Minibinder edits against the arsenical resistance operon repressor

The site on the arsenical resistance operon repressor posed a problem of mixed chemistry. Small nonpolar patches and aromatic rings lay among serines, glutamines and long, positively charged side chains, spread over helices and strands. A binder had to cover the nonpolar surface while leaving the polar groups either a partner or access to water.

Target sequence: MREPLNATSAIEMAARFKALADPVRLQLLSSVASHAGGEACVCDISARVEVSQPTISHHLKVLRDAGLLTSQRRASWVYYAVVPAALNALSTLLSVQADTAPTAGAPA

Starting minibinder, 66 residues: SEEEYRKFLNSVNYALYLGEDEGDVEEAKRIAEDELKKVEGKDPKMEAEVKEVIAYIEKLEAEQNQ

Predicted complex (target, then binder):
């Protein structure tokens, strides 16, 4: 059973949706999520989108500040990772039947 | 080369991370300016990219100082 959002959770969730309301940020999030372990070096993320490096950096910070990504320095390399709990929380909020068993994507 | 471009991307993005996420605009500028020296006069595309990075870091510096 899901509880209704309290005011604090609603603020956090609204910030996450605002962060996702951009095509480039959706592409960046999707790119990170598609890498093994849900993490990628920023150099690999940057090479895959057709916007400037400062724009990419700013978008990644917006996603991080919203709690959708984490970042980690590994020496002079920077890695970004998706936050599965944050993404699951958004999915659950949008679903009206979130605790149903997996659907029959393969009914046979 | 692809290896050289990947190292370039790593350097400029590390500078951007320092400036934007950690607020270390001085180190961010130093790294980006060093990168400019490496590519200046050799690769117009990389040169334009790093100049754009430097301009952005300077914008961050102005915002930090109000």
């Amino acid at each position: 059973m899901r509880e209704p959002l309290n005011a604090t959770s609603a603020i956090e969730m609204a910030a996450r949706f605002k962060a996702l309301a951009d095509p480039v940020r959706l592409q960046l999030l999707s790119s990170v999520a598609s890498h093994a372990g849900g993490e990628a070096c920023v150099c690999d993320i940057s090479a895959r989108v057709e916007v400037s490096q400062p724009t990419i950096s700013h978008h990644l910070k917006v996603l991080r500040d919203a709690g959708l990504l984490t970042s980690q320095r590994r020496a002079s390399w920077v890695y970004y990772a998706v936050v599965p709990a944050a993404l699951n929380a958004l999915s659950t909020l949008l679903s009206v039947q979130a605790d149903t068993a997996p659907t029959a994507g393969a009914p046979a | 080369s692809e290896e050289e471009y990947r190292k370039f991307l790593n350097s400029v993005n590390y500078a951007l991370y320092l400036g934007e996420d950690e607020g270390d605009v001085e180190e961010a500028k130093r790294i980006a300016e060093d990168e400019l020296k490496k590519v200046e006069g050799k690769d117009p595309k990389m040169e334009a990219e790093v100049k754009e990075v430097i301009a952005y870091i300077e914008k961050l510096e102005a915002e930090q100082n109000q």

The binder laid helix 1 across the site, with helix 3 touching target P54. Each mutant was made from, and compared with, the best design so far, called the reference. All structures and binding outcomes here came from computation, and none from experiment.

Mutant 1. S11A removed a hydroxyl from a helix 1 serine that had no steady contact with the target. Predicted affinity was flagged as flat, and the edit was not kept. Alanine made no lasting contact either, which probably explains the indifference.

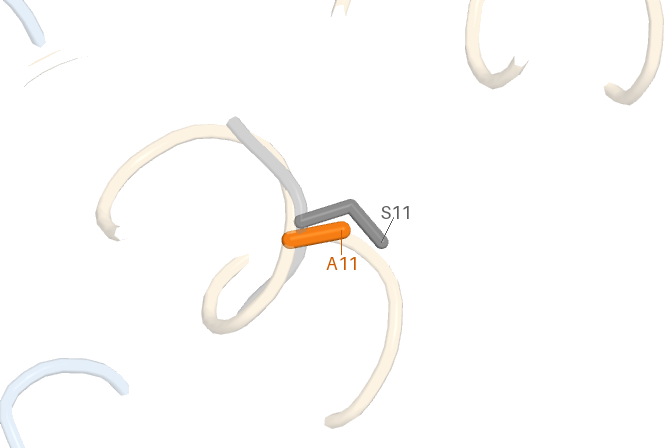
S11A, with the old side chain gray and the new one orange; target residues, blue in close-ups, are too distant to appear here. The close-ups each come from a single predicted structure, whose polar contacts are dashed; the description keeps to bonds found in a majority of the models.

Mutant 2. L9W enlarged a helix 1 leucine lying against target C43, A47 and Q53, while Y17S removed a ring resting on target V78. The pair seemed highly unfavorable to predicted binding and was dropped. The binder could no longer be placed with confidence. Crowding by tryptophan or loss of the tyrosine could have been responsible.

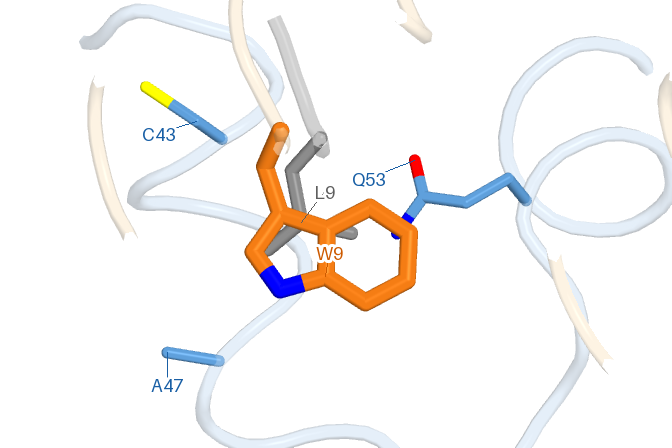
L9W beside target C43, A47 and Q53.

Mutant 3. E52L replaced a helix 3 glutamate that only grazed target S52 and P54. Computed affinity stood about level with that of the reference, which was retained. Leucine stayed just as peripheral, so its nonpolar surface probably found little to cover. Binder E49 gained packing and a hydrogen bond to the backbone of target Q53, without evident benefit.

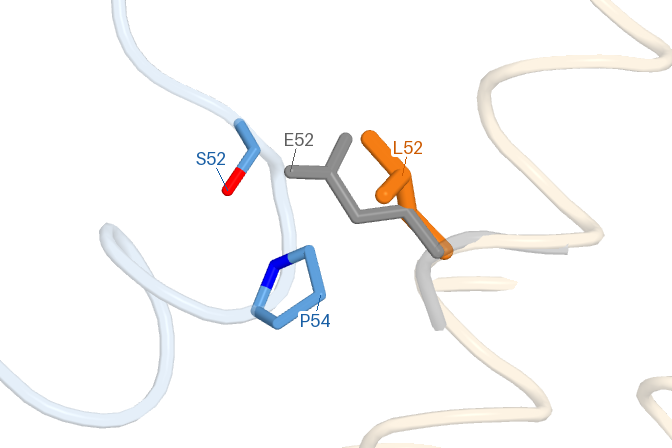
E52L near target S52 and P54.

Mutant 4. E22Q neutralized a helix 1 glutamate that had no persistent target partner. The predicted affinity flag stayed flat, and the reference was unchanged. Glutamine also found no partner, suggesting that this charge mattered little in the starting design.

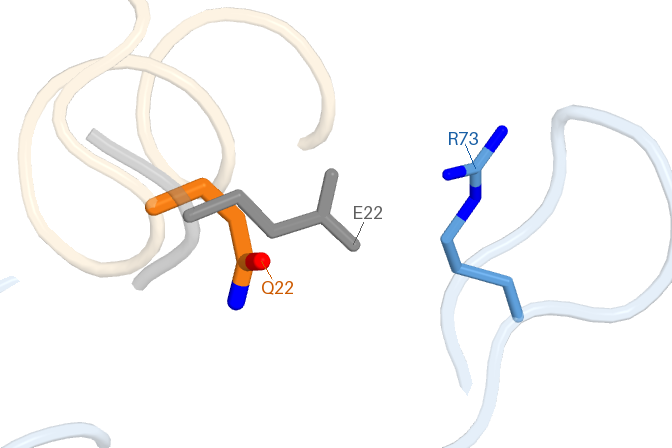
E22Q with target R73.

Mutant 5. V53L lengthened a helix 3 valine that sat against target P54. The edit seemed unfavorable to modelled binding and was discarded. Leucine lost that contact, and binder E20 lost its hold on target H58, although binder V12 reached target Q53. The larger side chain may have shifted how the helices sat on the site.

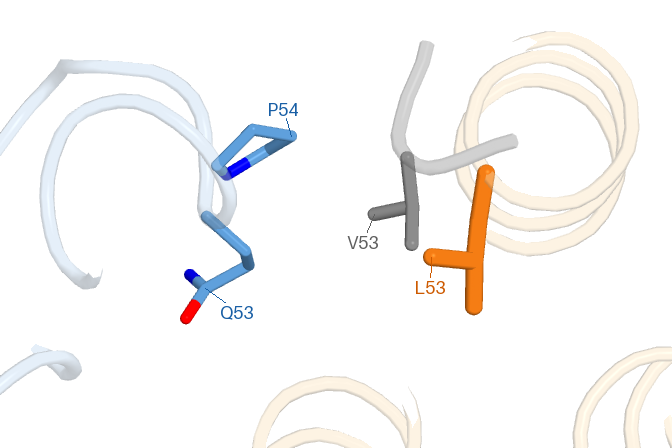
V53L with target Q53 and P54.

Mutant 6. D21V replaced a helix 1 aspartate that touched target K61 and formed a salt bridge with target R64. Predicted affinity stood above that of the reference, and this mutant took its place. Valine packed against both residues, while binder Y17 gained contact with target S71 and Y80. Lysine and arginine carry their charges on hydrocarbon stems, and covering these may have been worth more than a salt bridge that competed with water.

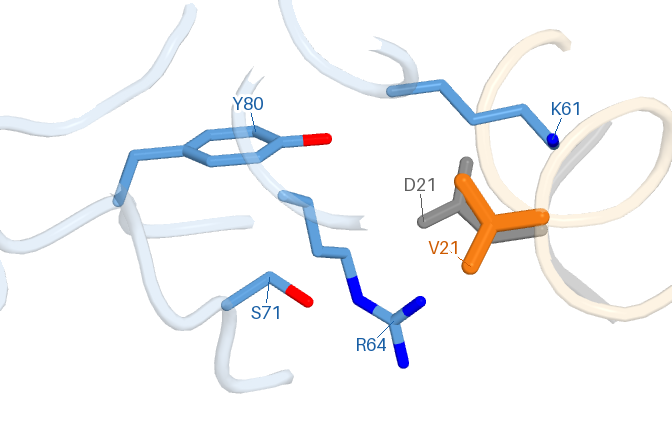
D21V with target K61, R64, S71 and Y80.

Mutant 7. E22D shortened a glutamate that, in the new reference, formed a salt bridge with target R73. Computed affinity registered as essentially flat, so E22 stayed. Aspartate scarcely reached the arginine, and binder Y14, Y17 and V21 lost contact with target S76, Y80 and K61, respectively. The bridge apparently contributed little.

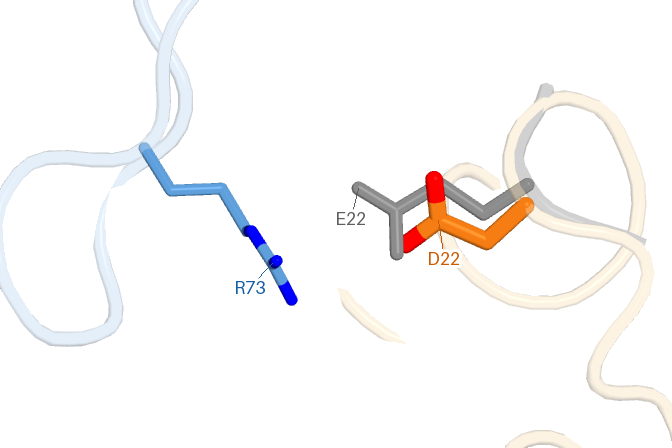
E22D beside target R73.

Mutant 8. L16G removed a helix 1 side chain covering target Q53, P54 and S57, and E20N replaced a glutamate that hydrogen-bonded to target S57 and H58 and leaned on K61. Together they appeared unfavorable to predicted binding, and neither was kept. Glycine only brushed target S57. Asparagine bonded to that serine's backbone and still touched target K61, but lost H58. Lost packing, lost charge or glycine's weak helix preference could each have outweighed the contacts gained elsewhere.

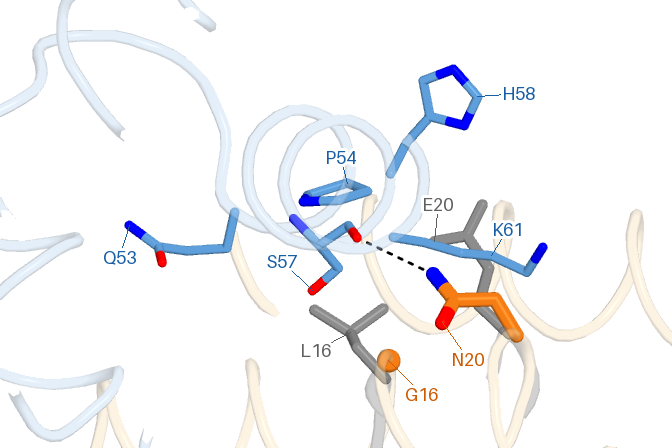
L16G and E20N with target Q53, P54, S57, H58 and K61.

Mutant 9. N10P replaced a helix 1 asparagine that bonded to the backbone of target S76 and touched W77, while E20D shortened the glutamate spanning target S57, H58 and K61. Expected affinity fell below that of the reference, which remained in place. Proline kept only the contact with target W77, and aspartate no longer reached target H58. The salt bridge from binder R6 to target D44 also disappeared. Proline may have distorted the helix, but its effect could not be separated from that of the shorter acid.

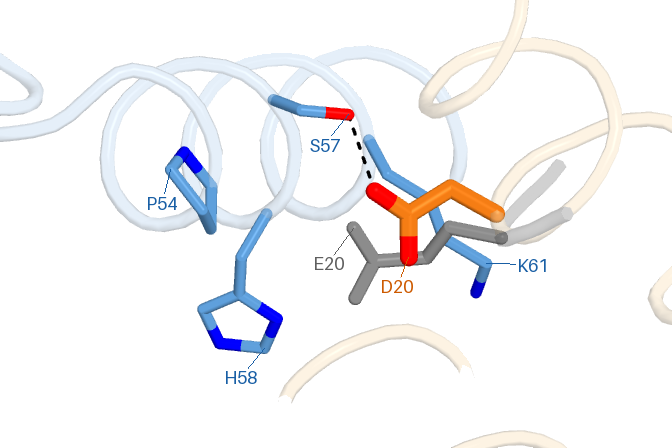
E20D with target P54, S57, H58 and K61.

Mutant 10. L16F put a ring where leucine met target Q53, P54 and S57. Y17A removed a tyrosine that hydrogen-bonded to target S71 and nestled against R73, V78 and Y80. Predicted affinity was flagged as sharply down, and both edits were dropped. No reliable binding arrangement emerged, leaving crowding at binder position 16 and a gap at 17 as possible causes.

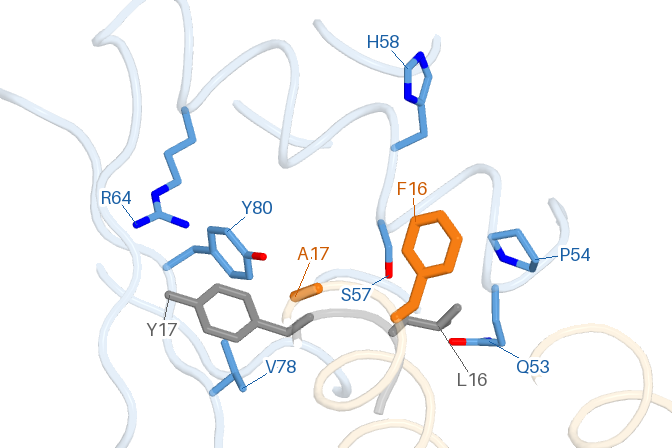
L16F and Y17A with target residues including Q53, P54, S57, V78 and Y80.

Mutant 11. L16D placed a charge where leucine lay over target Q53, P54 and S57, and E22N neutralized the partner of target R73. The combination seemed very unfavorable to computed binding and was set aside. The modelled complex was too uncertain to assign contacts. Since earlier edits at binder position 22 had been tolerated, the cost of burying aspartate was the likelier cause, though it was not tested alone.

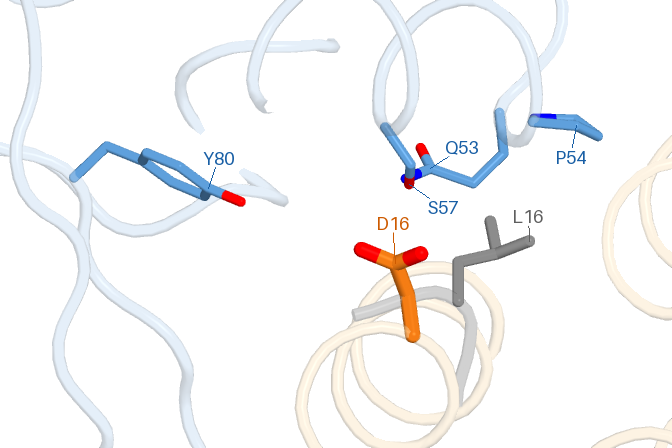
L16D with target Q53, P54, S57 and Y80.

Mutant 12. Y14S trimmed a helix 1 tyrosine that hydrogen-bonded to target R73 and lay against both it and S76. Predicted affinity rose above that of the reference, so Y14S was carried forward with D21V. Serine merely skimmed target S76 and V78, while binder L18 now met target R73 and binder E20 lost some hydrogen bonding. Removing the ring may have let the helix settle against the target strands, but the contacts did not clearly explain the gain.

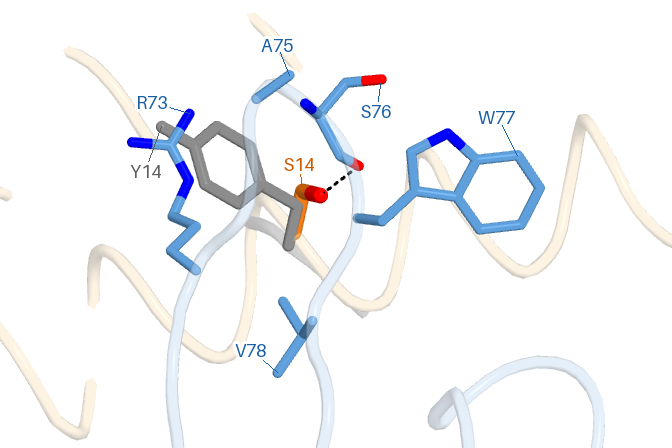
Y14S with target R73, A75, S76, W77 and V78.

Mutant 13. Y17T shrank the tyrosine lodged among target S71, R73, V78 and Y80, and L18Y enlarged its neighbor on target R73. The computed affinity flag went far down, and the reference was kept. The new tyrosine still touched that arginine, but threonine lost the bond to target S71 and hardly reached the other residues. A ring at binder position 18 apparently could not stand in for one at 17.

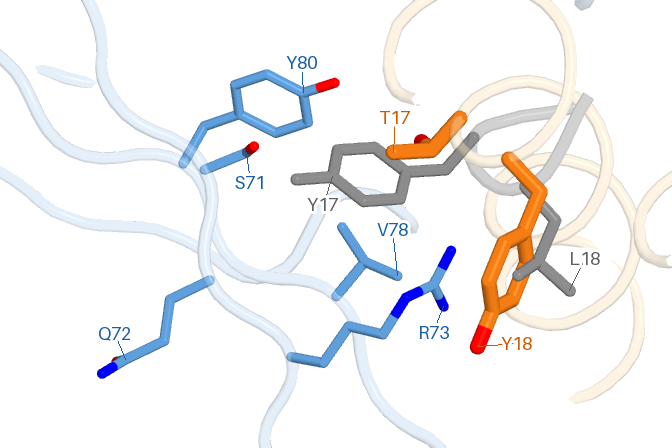
Y17T and L18Y with target S71, Q72, R73, V78 and Y80.

Mutant 14. V21D restored aspartate in place of the valine resting on target K61. The reversal seemed unfavorable to predicted binding, so valine stayed. Aspartate touched target K61 and R64 and remade the salt bridge with the latter. This agreed with mutant 6 and suggested that the ion pair did not repay the cost of stripping water from the carboxylate.

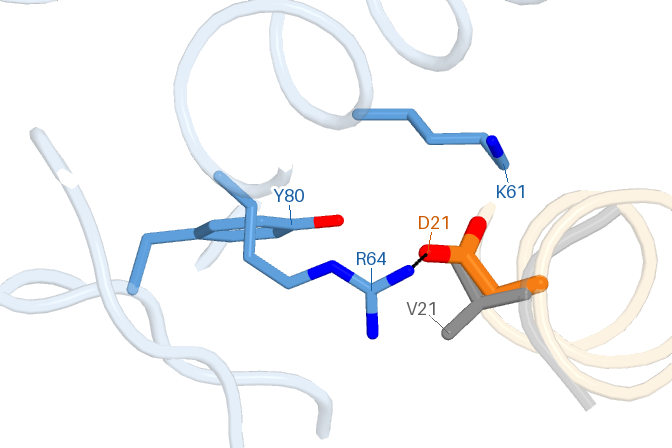
V21D with target K61, R64 and Y80.

Mutant 15. L18H exchanged the leucine lying along target R73 for a more polar ring. Modelled affinity stood below that of the reference, and the edit was dropped. Histidine kept the contact, and binder E20 gained a hydrogen bond to target S57, so the contacts alone did not account for the loss. Leucine may have better suited the arginine's stem or the binder's own helix.

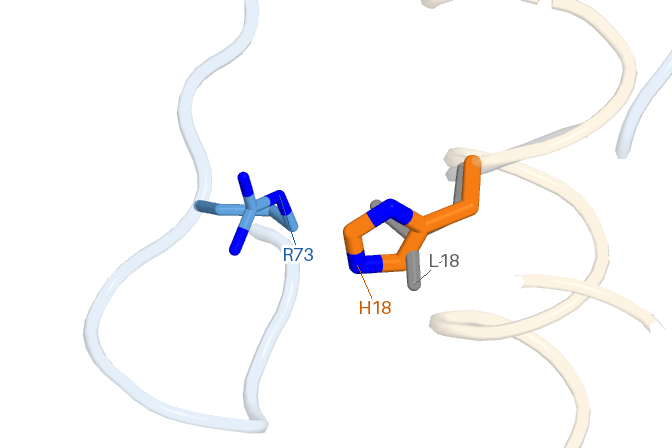
L18H beside target R73.

Mutant 16. L9A cut back the leucine covering target C43 and Q53. Predicted affinity was flagged as steeply down, and leucine was retained. Alanine still touched both residues, and binder Y5 reached target Q53. However, binder L16 came away from target Q53 and P54, and binder E20 lost its bond to target H58. The leucine's bulk probably helped seat the rest of helix 1.

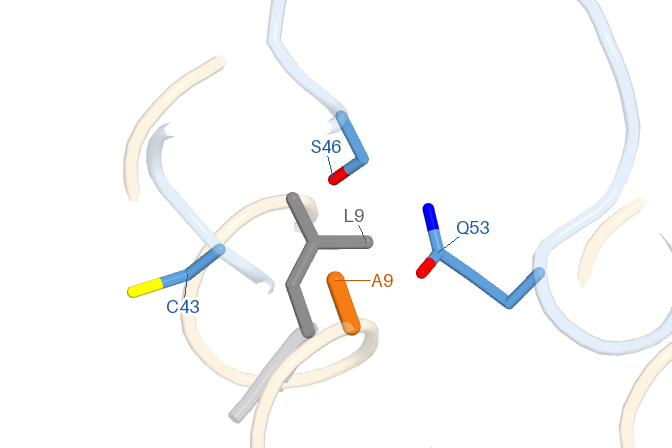
L9A with target C43, S46 and Q53.

Mutant 17. E52H and Y56Q altered helix 3, where the glutamate had grazed target S52 and P54 and the tyrosine had rested on that proline. The pair appeared strongly unfavorable to computed binding and was not kept. Both new side chains touched target P54. Aromatic rings pack well against proline, so losing the tyrosine was a plausible cause, although neither edit was isolated.

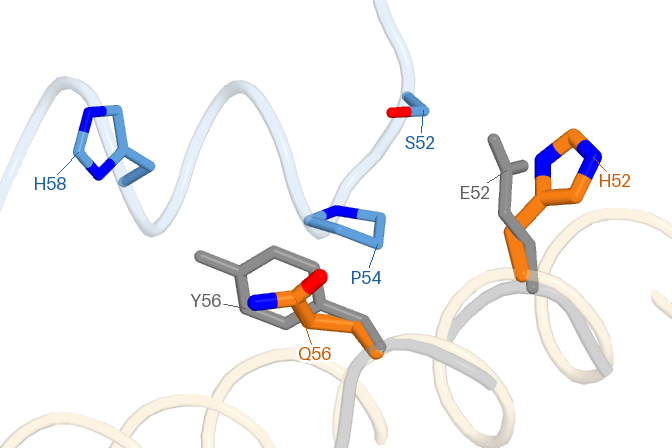
E52H and Y56Q with target S52, P54 and H58.

Mutant 18. V12I enlarged a helix 1 valine just within reach of target Q53, and E52N neutralized the glutamate at the fringe of target S52 and P54. Expected affinity stood roughly level with that of the reference, and neither edit was adopted. Isoleucine made fuller contact with target Q53, while asparagine remained marginal. Extra packing at this edge seemed to add little.

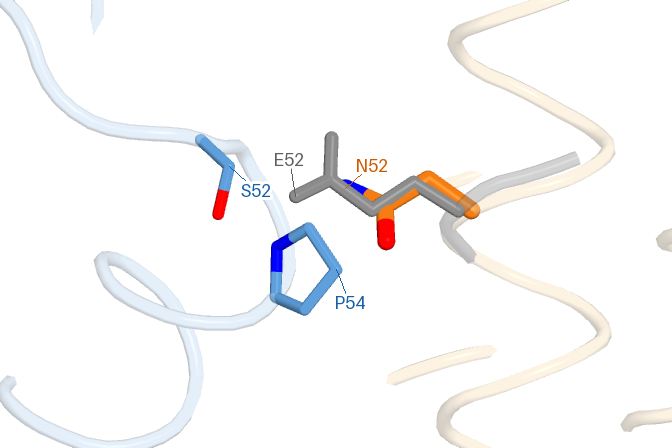
E52N near target S52 and P54.

Mutant 19. N10T replaced the asparagine against target W77, and N13Y replaced a helix 1 asparagine that touched target V42 and hydrogen-bonded to Q53. Predicted affinity was flagged as far up, and this mutant became the reference. Threonine met target S76 and W77. Tyrosine spread across target V42, C43, S46, Q53 and I56, hydrogen-bonding to S46, while binder E49 picked up a bond to target Q53. Filling this partly nonpolar patch with a polar-tipped ring was a likely contributor, but the gain could be assigned only to the pair.

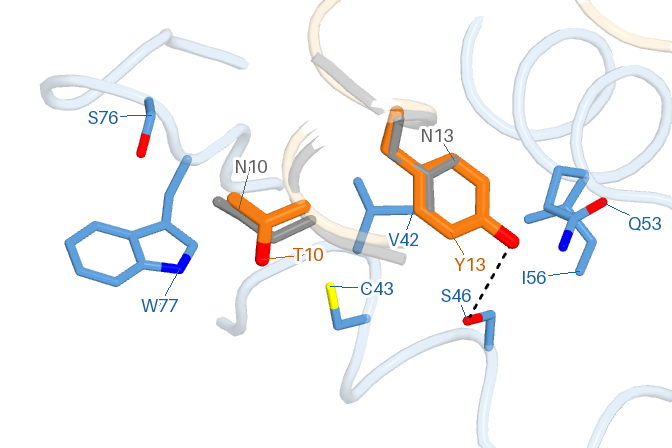
N10T and N13Y with target V42, C43, S46, Q53, I56, S76 and W77.

The best design overall was mutant 19, which carried N10T, N13Y, Y14S and D21V. It had a confidently modelled interface and was predicted to bind far better than the start.

Final sequence: SEEEYRKFLTSVYSALYLGEVEGDVEEAKRIAEDELKKVEGKDPKMEAEVKEVIAYIEKLEAEQNQ

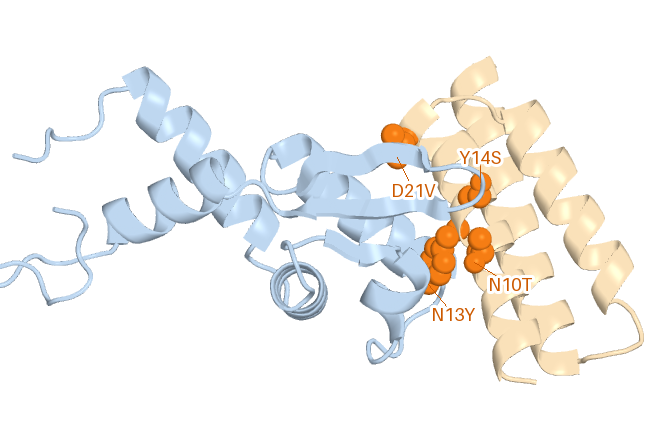
The whole final complex, with the target pale blue, the binder pale orange and the side chains that differ from the start as orange spheres.

The predictions favored a binder whose helix 1 carried the interface with leucines and tyrosines: L9 and L16 around target Q53, Y13 between target V42 and I56, and Y17 against target S71, V78 and Y80. Each tyrosine combined packing with a hydrogen bond to a target serine. Support for binder positions 13, 16 and 17 came only from paired edits, as did that for T10 on target W77 and for a glutamate at 20 long enough to reach target H58.

Near the target's basic residues, the predictions favored nonpolar binder side chains, V21 on target K61 and R64 and L18 on target R73, with serine preferred to tyrosine at position 14. On helix 3, they favored keeping V53, and probably Y56, against target P54. Binder positions 11, 12 and 22 tolerated modest changes, and 52 accepted leucine or asparagine. The changes to avoid, by prediction, were aspartate at 21 despite its salt bridge, alanine at 9, histidine at 18, leucine at 53 and, less certainly, replacing L16, shortening E20 or removing the ring at 17.